The target was an Imm-5-like domain-containing protein.

Target sequence: MRKILFSRESACIQPLRSLIEKQTHKTLVLWALDCTPRFLDIFEKDFPNEKRPRELIGIAKQWAKGEVKMPVAKKAIHAAHNAATDAEGYPAAQAAARAIGHAAATIHVETHALGIVFYGLTALVYAEKPDDFDAFVTKECNWFLDRLKYWEANHDKVDMTWASFLRDENAPNKEALLRKKLKVKDQDMSVNSKPLFSMS

Starting minibinder, 80 residues: GLEDMDADDLAMRLYKLNKRYVALERAGKAGSREAREVAREAKAVAQELLRRGAIGLALLLLDDEEEEDFDRVVDAMAAQ

Every structure and outcome here reflects a computational prediction of the interface, not a laboratory measurement.

For the Gly53→Arg/Leu57→Tyr variant, the predicted interface with the target was far better than that of the starting design. In helix 3 of the binder, Leu57 had rested against the target's His102. Tyrosine kept that contact and also reached target His81, with both packing and a hydrogen bond, as suits an aromatic ring carrying a hydroxyl. In the preceding loop, Gly53 had only grazed the target, whereas arginine formed a salt bridge with target Asp186, although it lay near the positive charges of target Arg8 and Arg179. The binder's Asp8 also gained contacts. The credit could not be divided between the two substitutions, and both were carried forward in the template, the best design so far and the basis for each new variant.

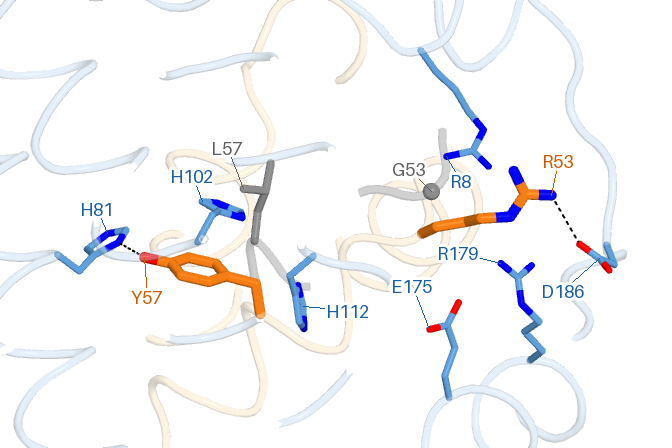
Gly53→Arg/Leu57→Tyr near target Arg8, His81, His102 and Asp186, with old side chains in gray, new ones in orange and target residues in blue. Here and below, any dashes link polar atoms that lie close in one sampled model; only those that persist from model to model count as bonds in the text.

The binder with Gln47→Met/Leu60→Lys was a far weaker predicted hit than the template. Gln47, in helix 2, had hydrogen-bonded to the backbone of target Leu182, while Leu60, in helix 3, had nestled among target Lys74, Ile77, Ala105 and His108. The variant could not be placed reliably, so its contacts were unknown. A methionine side chain cannot replace that hydrogen bond, and lysine would bring a charge into a partly nonpolar site beside another lysine. Either could have contributed.

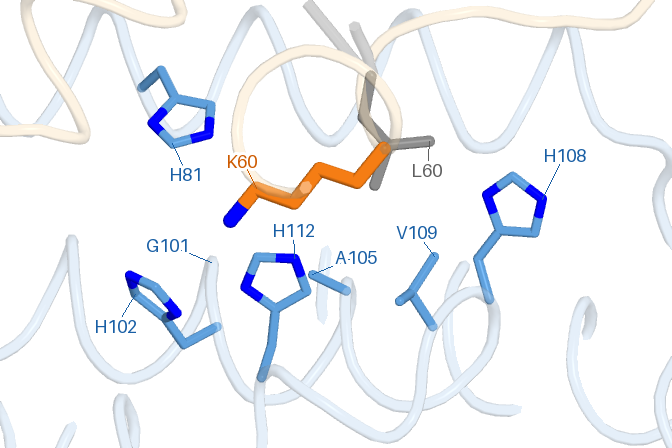
Leu60→Lys, with target residues including His102, Ala105, His108 and His112.

Once Arg53→Asn/Leu59→Phe was made, the modelled interaction with the target was severely undermined. Asn53 hydrogen-bonded to target Arg179 but gave up the salt bridge to target Asp186. In helix 3, Leu59 had touched target Lys174, and the larger phenylalanine spread onto target Glu175 and Leu178 as well. Meanwhile, the binder's Asp71 lost its salt bridge to that same lysine. The lost charge pairs may have outweighed the added packing.

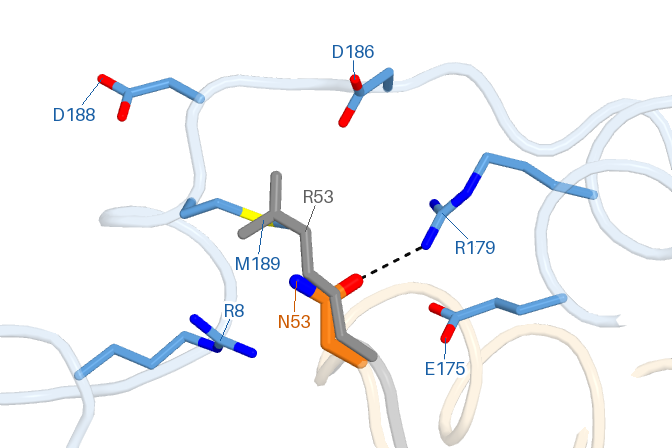
Arg53→Asn, shown with target Arg8, Glu175, Arg179 and Asp186.

For the Arg40→Gln variant, predicted binding was about the same as for the template. Neither side chain at this helix 2 position made lasting contact with the target, which probably explains why removing the charge mattered so little. The substitution was not kept.

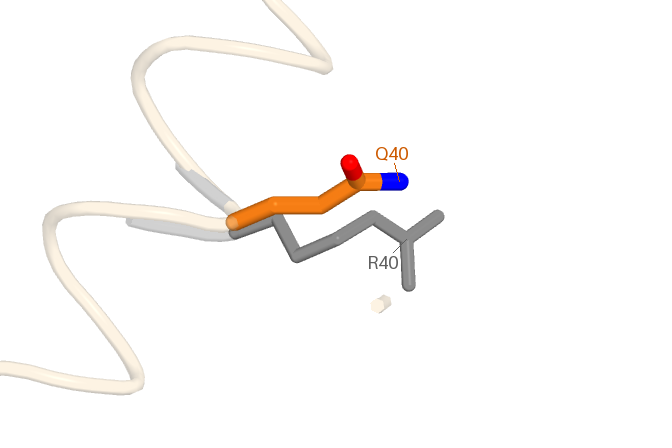
Arg40→Gln, with no target residue near enough to be drawn.

The binder carrying Met12→His/Leu60→Trp was computed to be a much weaker hit than the template. In helix 1, His12 retained methionine's contact with target His81 and added a hydrogen bond to it, while the binder's Tyr57 lost its own bond to that residue. Trp60 kept much of leucine's packing but touched target Val109 and His112 in place of His108. Competition for target His81 and the bulk of tryptophan were both plausible causes.

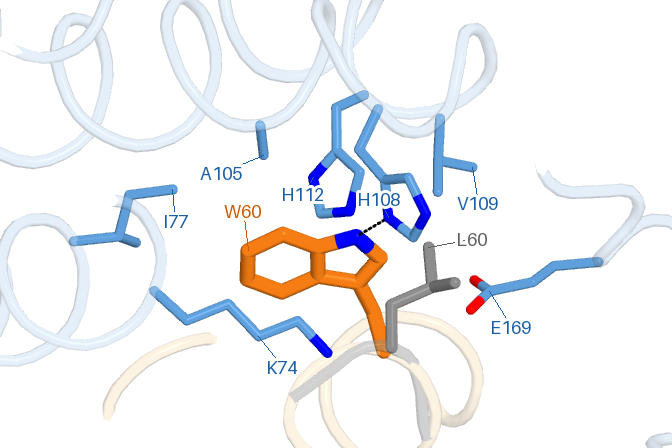
Leu60→Trp among target Lys74, Ile77, Ala105, Val109 and His112, with the old binder laid onto the new pose.

With Tyr57→Asn in place, the predicted interaction was greatly weakened. Tyrosine had lain against target His81 and His102, hydrogen-bonding to the former, and no dependable binding arrangement emerged without it. Asparagine can also form hydrogen bonds, so this single substitution suggested that the position needed reach and packing surface, beyond polarity alone.

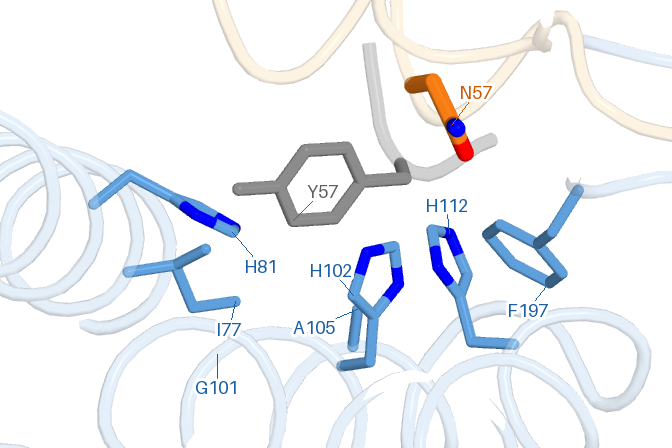
Tyr57→Asn, shown with target Ile77, His81, Gly101 and His102.

For the Asp8→Thr/Asp64→Ser variant, the modelled interface was far worse than the template's. Asp8, in helix 1, had been the hub of a polar network, forming a salt bridge with target Arg98 and hydrogen bonds with target His102 and Tyr119. Neutral threonine retained only a contact with target His81. In helix 4, Asp64 had merely brushed target Pro71 and Lys74, and serine made no persistent contact. Position 8 was thus the likelier source of the loss, though it was not tested alone.

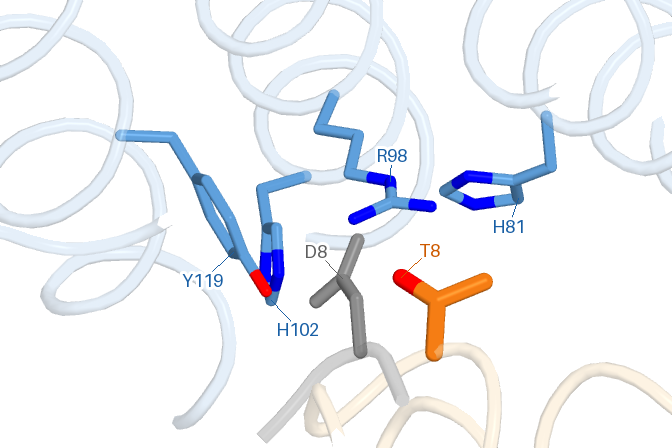
Asp8→Thr beside target His81, Arg98, His102 and Tyr119.

The Leu61→Tyr/Asp71→Glu binder was predicted to be a far weaker hit than the template. Leu61, in helix 3, had leaned on target His78 and His81, and its backbone had hydrogen-bonded to the former. Tyrosine kept only the packing against target His78. In helix 4, Glu71 failed to reproduce aspartate's salt bridge with target Lys174. Keeping a charge therefore did not guarantee keeping its partner, perhaps because the longer side chain placed it differently.

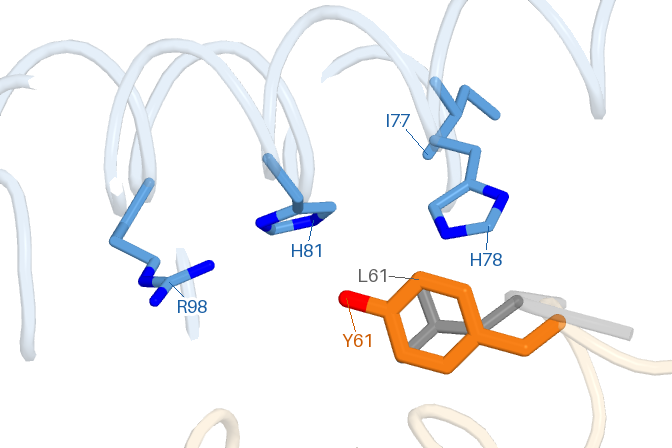
Leu61→Tyr, shown with target Ile77, His78, His81 and Arg98.

Once Leu50→Gln/Val74→Trp was introduced, the computed interaction was sharply undermined. Leu50, in helix 2, had fitted against target Leu178, Arg179, Leu182 and Val184, and Val74, in helix 4, against target Leu178 and Lys181. In the variant the binder shifted, leaving Gln50 on target Leu196 and Trp74 on target Leu182. This largely hydrophobic patch seemed to tolerate the added polarity, the added bulk or their combination poorly.

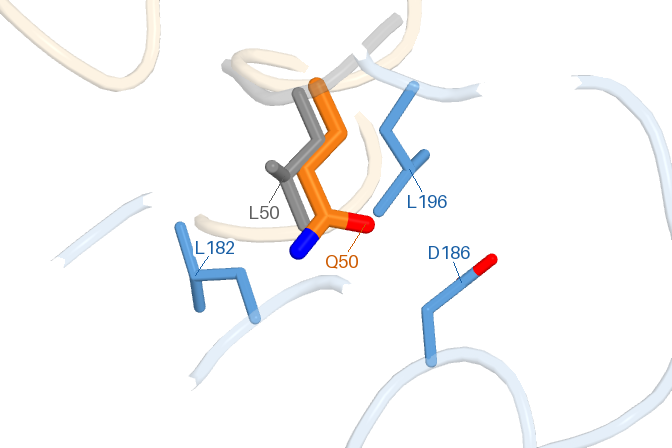
Leu50→Gln with target Leu182, Asp186 and Leu196, the old binder superimposed on the new pose.

For the Leu61→Phe variant, predicted binding was worse than for the template. Phenylalanine preserved leucine's contacts with target His78 and His81, so these did not explain the decline. Nearby, however, the binder's Tyr57 lost its hydrogen bond to target His81 and picked up contacts with target Ala105 and His112. The larger ring may have acted indirectly, by disturbing its neighbour.

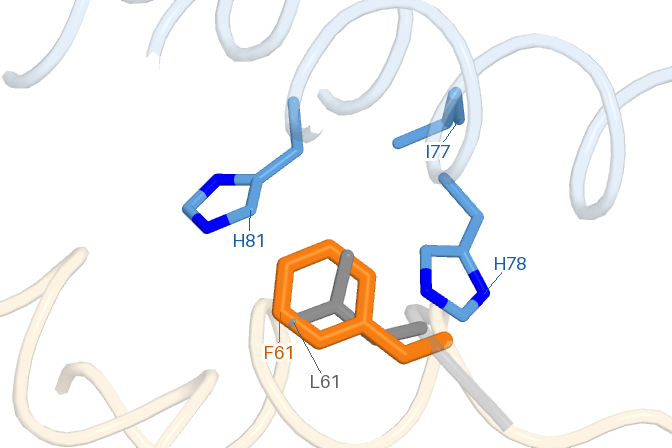
Leu61→Phe beside target Ile77, His78 and His81.

The binder with Leu50→Glu/Ile55→Arg was a much weaker modelled hit than the template. Leu50 had occupied the patch around target Leu178 and Leu182, and Ile55, in helix 3, had lain against target Glu175. Arginine might seem a natural partner for that glutamate, but the complex was too uncertain to assign any contacts. One possible cause was the cost of burying the binder's new Glu50 against nonpolar side chains.

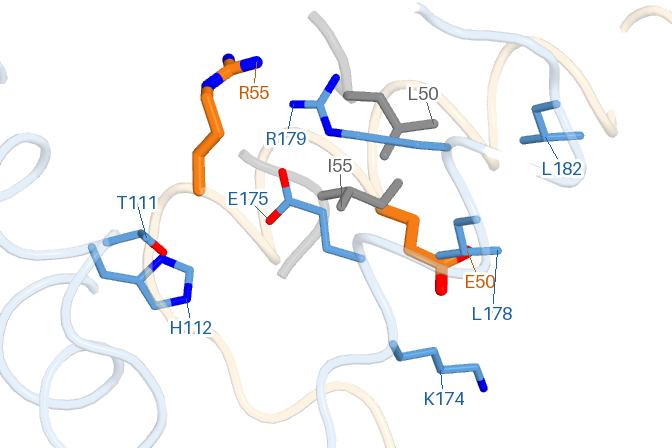
Leu50→Glu/Ile55→Arg near target Glu175, Leu178, Arg179 and Leu182, with the variant laid onto the earlier design's pose.

After Asp8→Met/Asp71→Tyr, the predicted interaction was far weaker than the template's. Met8 touched target His78 and His81 but lacked aspartate's polar links to target Arg98, His102 and Tyr119. Tyr71 settled against target Leu178, without the salt bridge to target Lys174. Both substitutions traded a charge pair for packing, apparently a poor exchange near these basic residues.

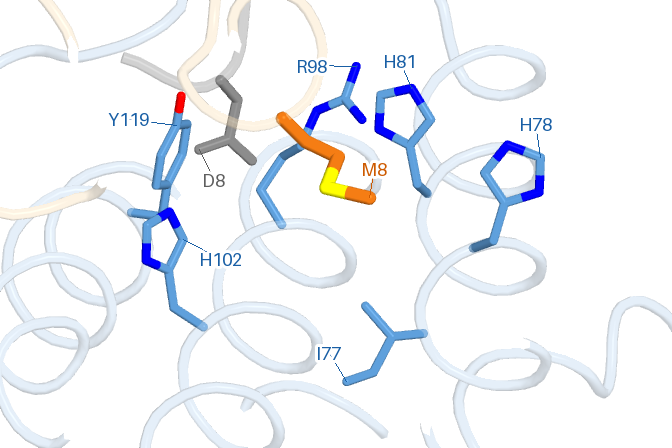
Asp8→Met, shown with target His78, His81, Arg98, His102 and Tyr119.

For the Arg53→Lys/Leu61→Phe variant, the computed interface was worse than the template's. Lysine behaved much like arginine, pairing with target Asp186 while lying close to target Arg8. Phe61 still touched target His78 and His81, though without the backbone hydrogen bond, and the binder's Tyr57 again lost its bond to target His81. The decline resembled that from Leu61→Phe alone, suggesting that lysine made little difference.

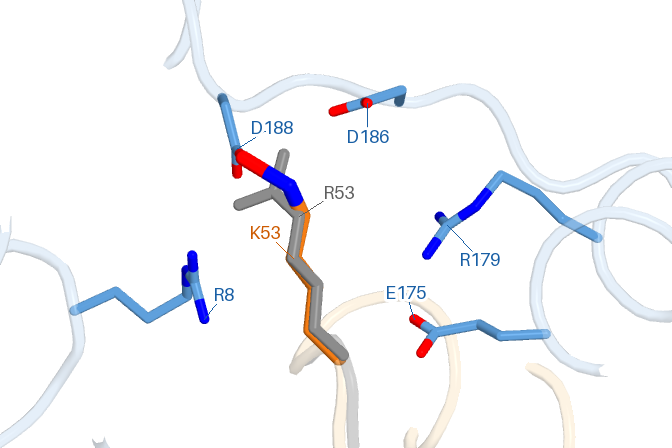
Arg53→Lys, with target residues including Arg8, Arg179 and Asp186.

The binder bearing Ile55→Asn/Glu67→Trp was predicted to be a far weaker hit than the template. Asn55 stayed against target Glu175, as isoleucine had. In helix 4, Glu67 had formed salt bridges with target Lys74 and Lys174, whereas tryptophan simply rested on the latter. The binder also moved on the target, and its Gln47 lost the hydrogen bond to target Leu182. Removing an acid held between lysines may have allowed that shift, although a role for Asn55 could not be excluded.

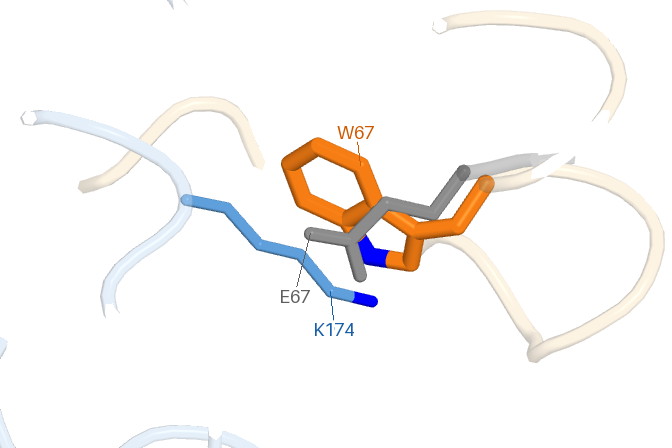
Glu67→Trp beside target Lys174, with the old binder overlaid on the new pose.

Once Ala7→Asp was made, the predicted interaction with the target was strengthened. Ala7, in helix 1, had scarcely reached target Tyr119, whereas Asp7 made a backbone hydrogen bond to it. Elsewhere, the binder's Ile55 gained contact with target Leu178 and its Tyr57 with target Ile77, while its Arg53 no longer leaned on target Arg8. Since the new carboxylate formed no salt bridge with the target, the benefit may have come from a small adjustment in how the binder sat. This substitution was kept.

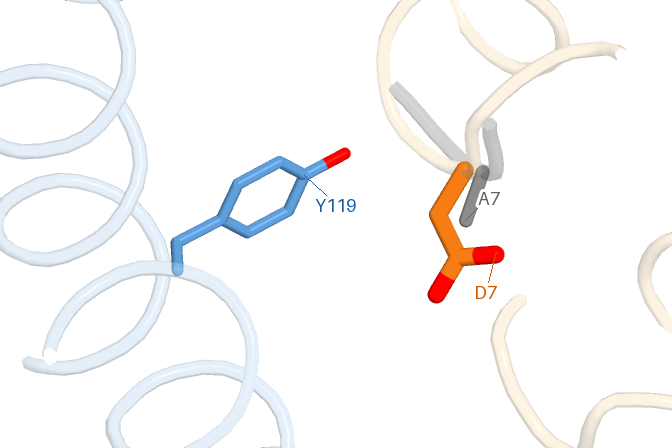
Ala7→Asp beside target Tyr119.

The best design overall carried Ala7→Asp/Gly53→Arg/Leu57→Tyr. Its interface was modelled with confidence and predicted to be far better than the starting one.

Final sequence: GLEDMDDDDLAMRLYKLNKRYVALERAGKAGSREAREVAREAKAVAQELLRRRAIGYALLLLDDEEEEDFDRVVDAMAAQ

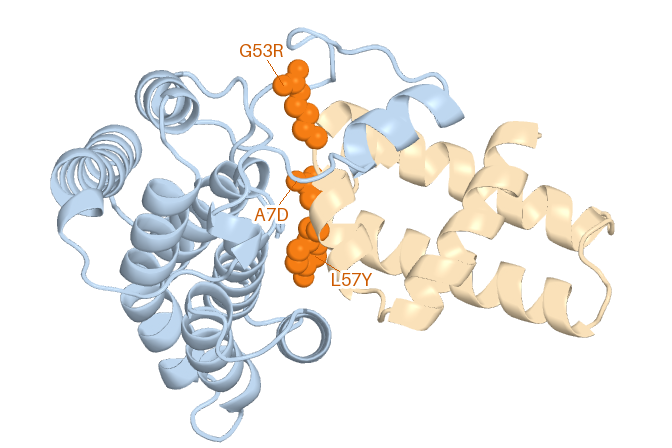
The whole final complex, with the target in pale blue, the binder in pale orange and side chains that differ from the start as orange spheres.

Taken together, the predictions favored acidic binder residues opposite the target's basic ones: an aspartate-rich stretch at positions 6 to 9, especially Asp8, near target Arg98 and Tyr119, and Glu67 and Asp71 near target Lys74 and Lys174. At the target's histidine-rich surface, they favored tyrosine at binder position 57, hydrogen-bonded to target His81, with leucines at 60 and 61. The patch around target Leu178 and Leu182 was best served by the binder's aliphatic Leu50 and Val74, with its Gln47 supplying a hydrogen bond. The case for binder Arg53 was less clear, since it was never tested alone and its salt bridge was absent from the final model.

The predictions disfavored variants that removed the interface acids, put polar or charged groups in place of the contacting leucines, or enlarged binder positions 59 to 61 and 74 into aromatic rings. Most of those substitutions came in pairs, so the firmest warnings were against shortening Tyr57 to asparagine and enlarging Leu61 to phenylalanine.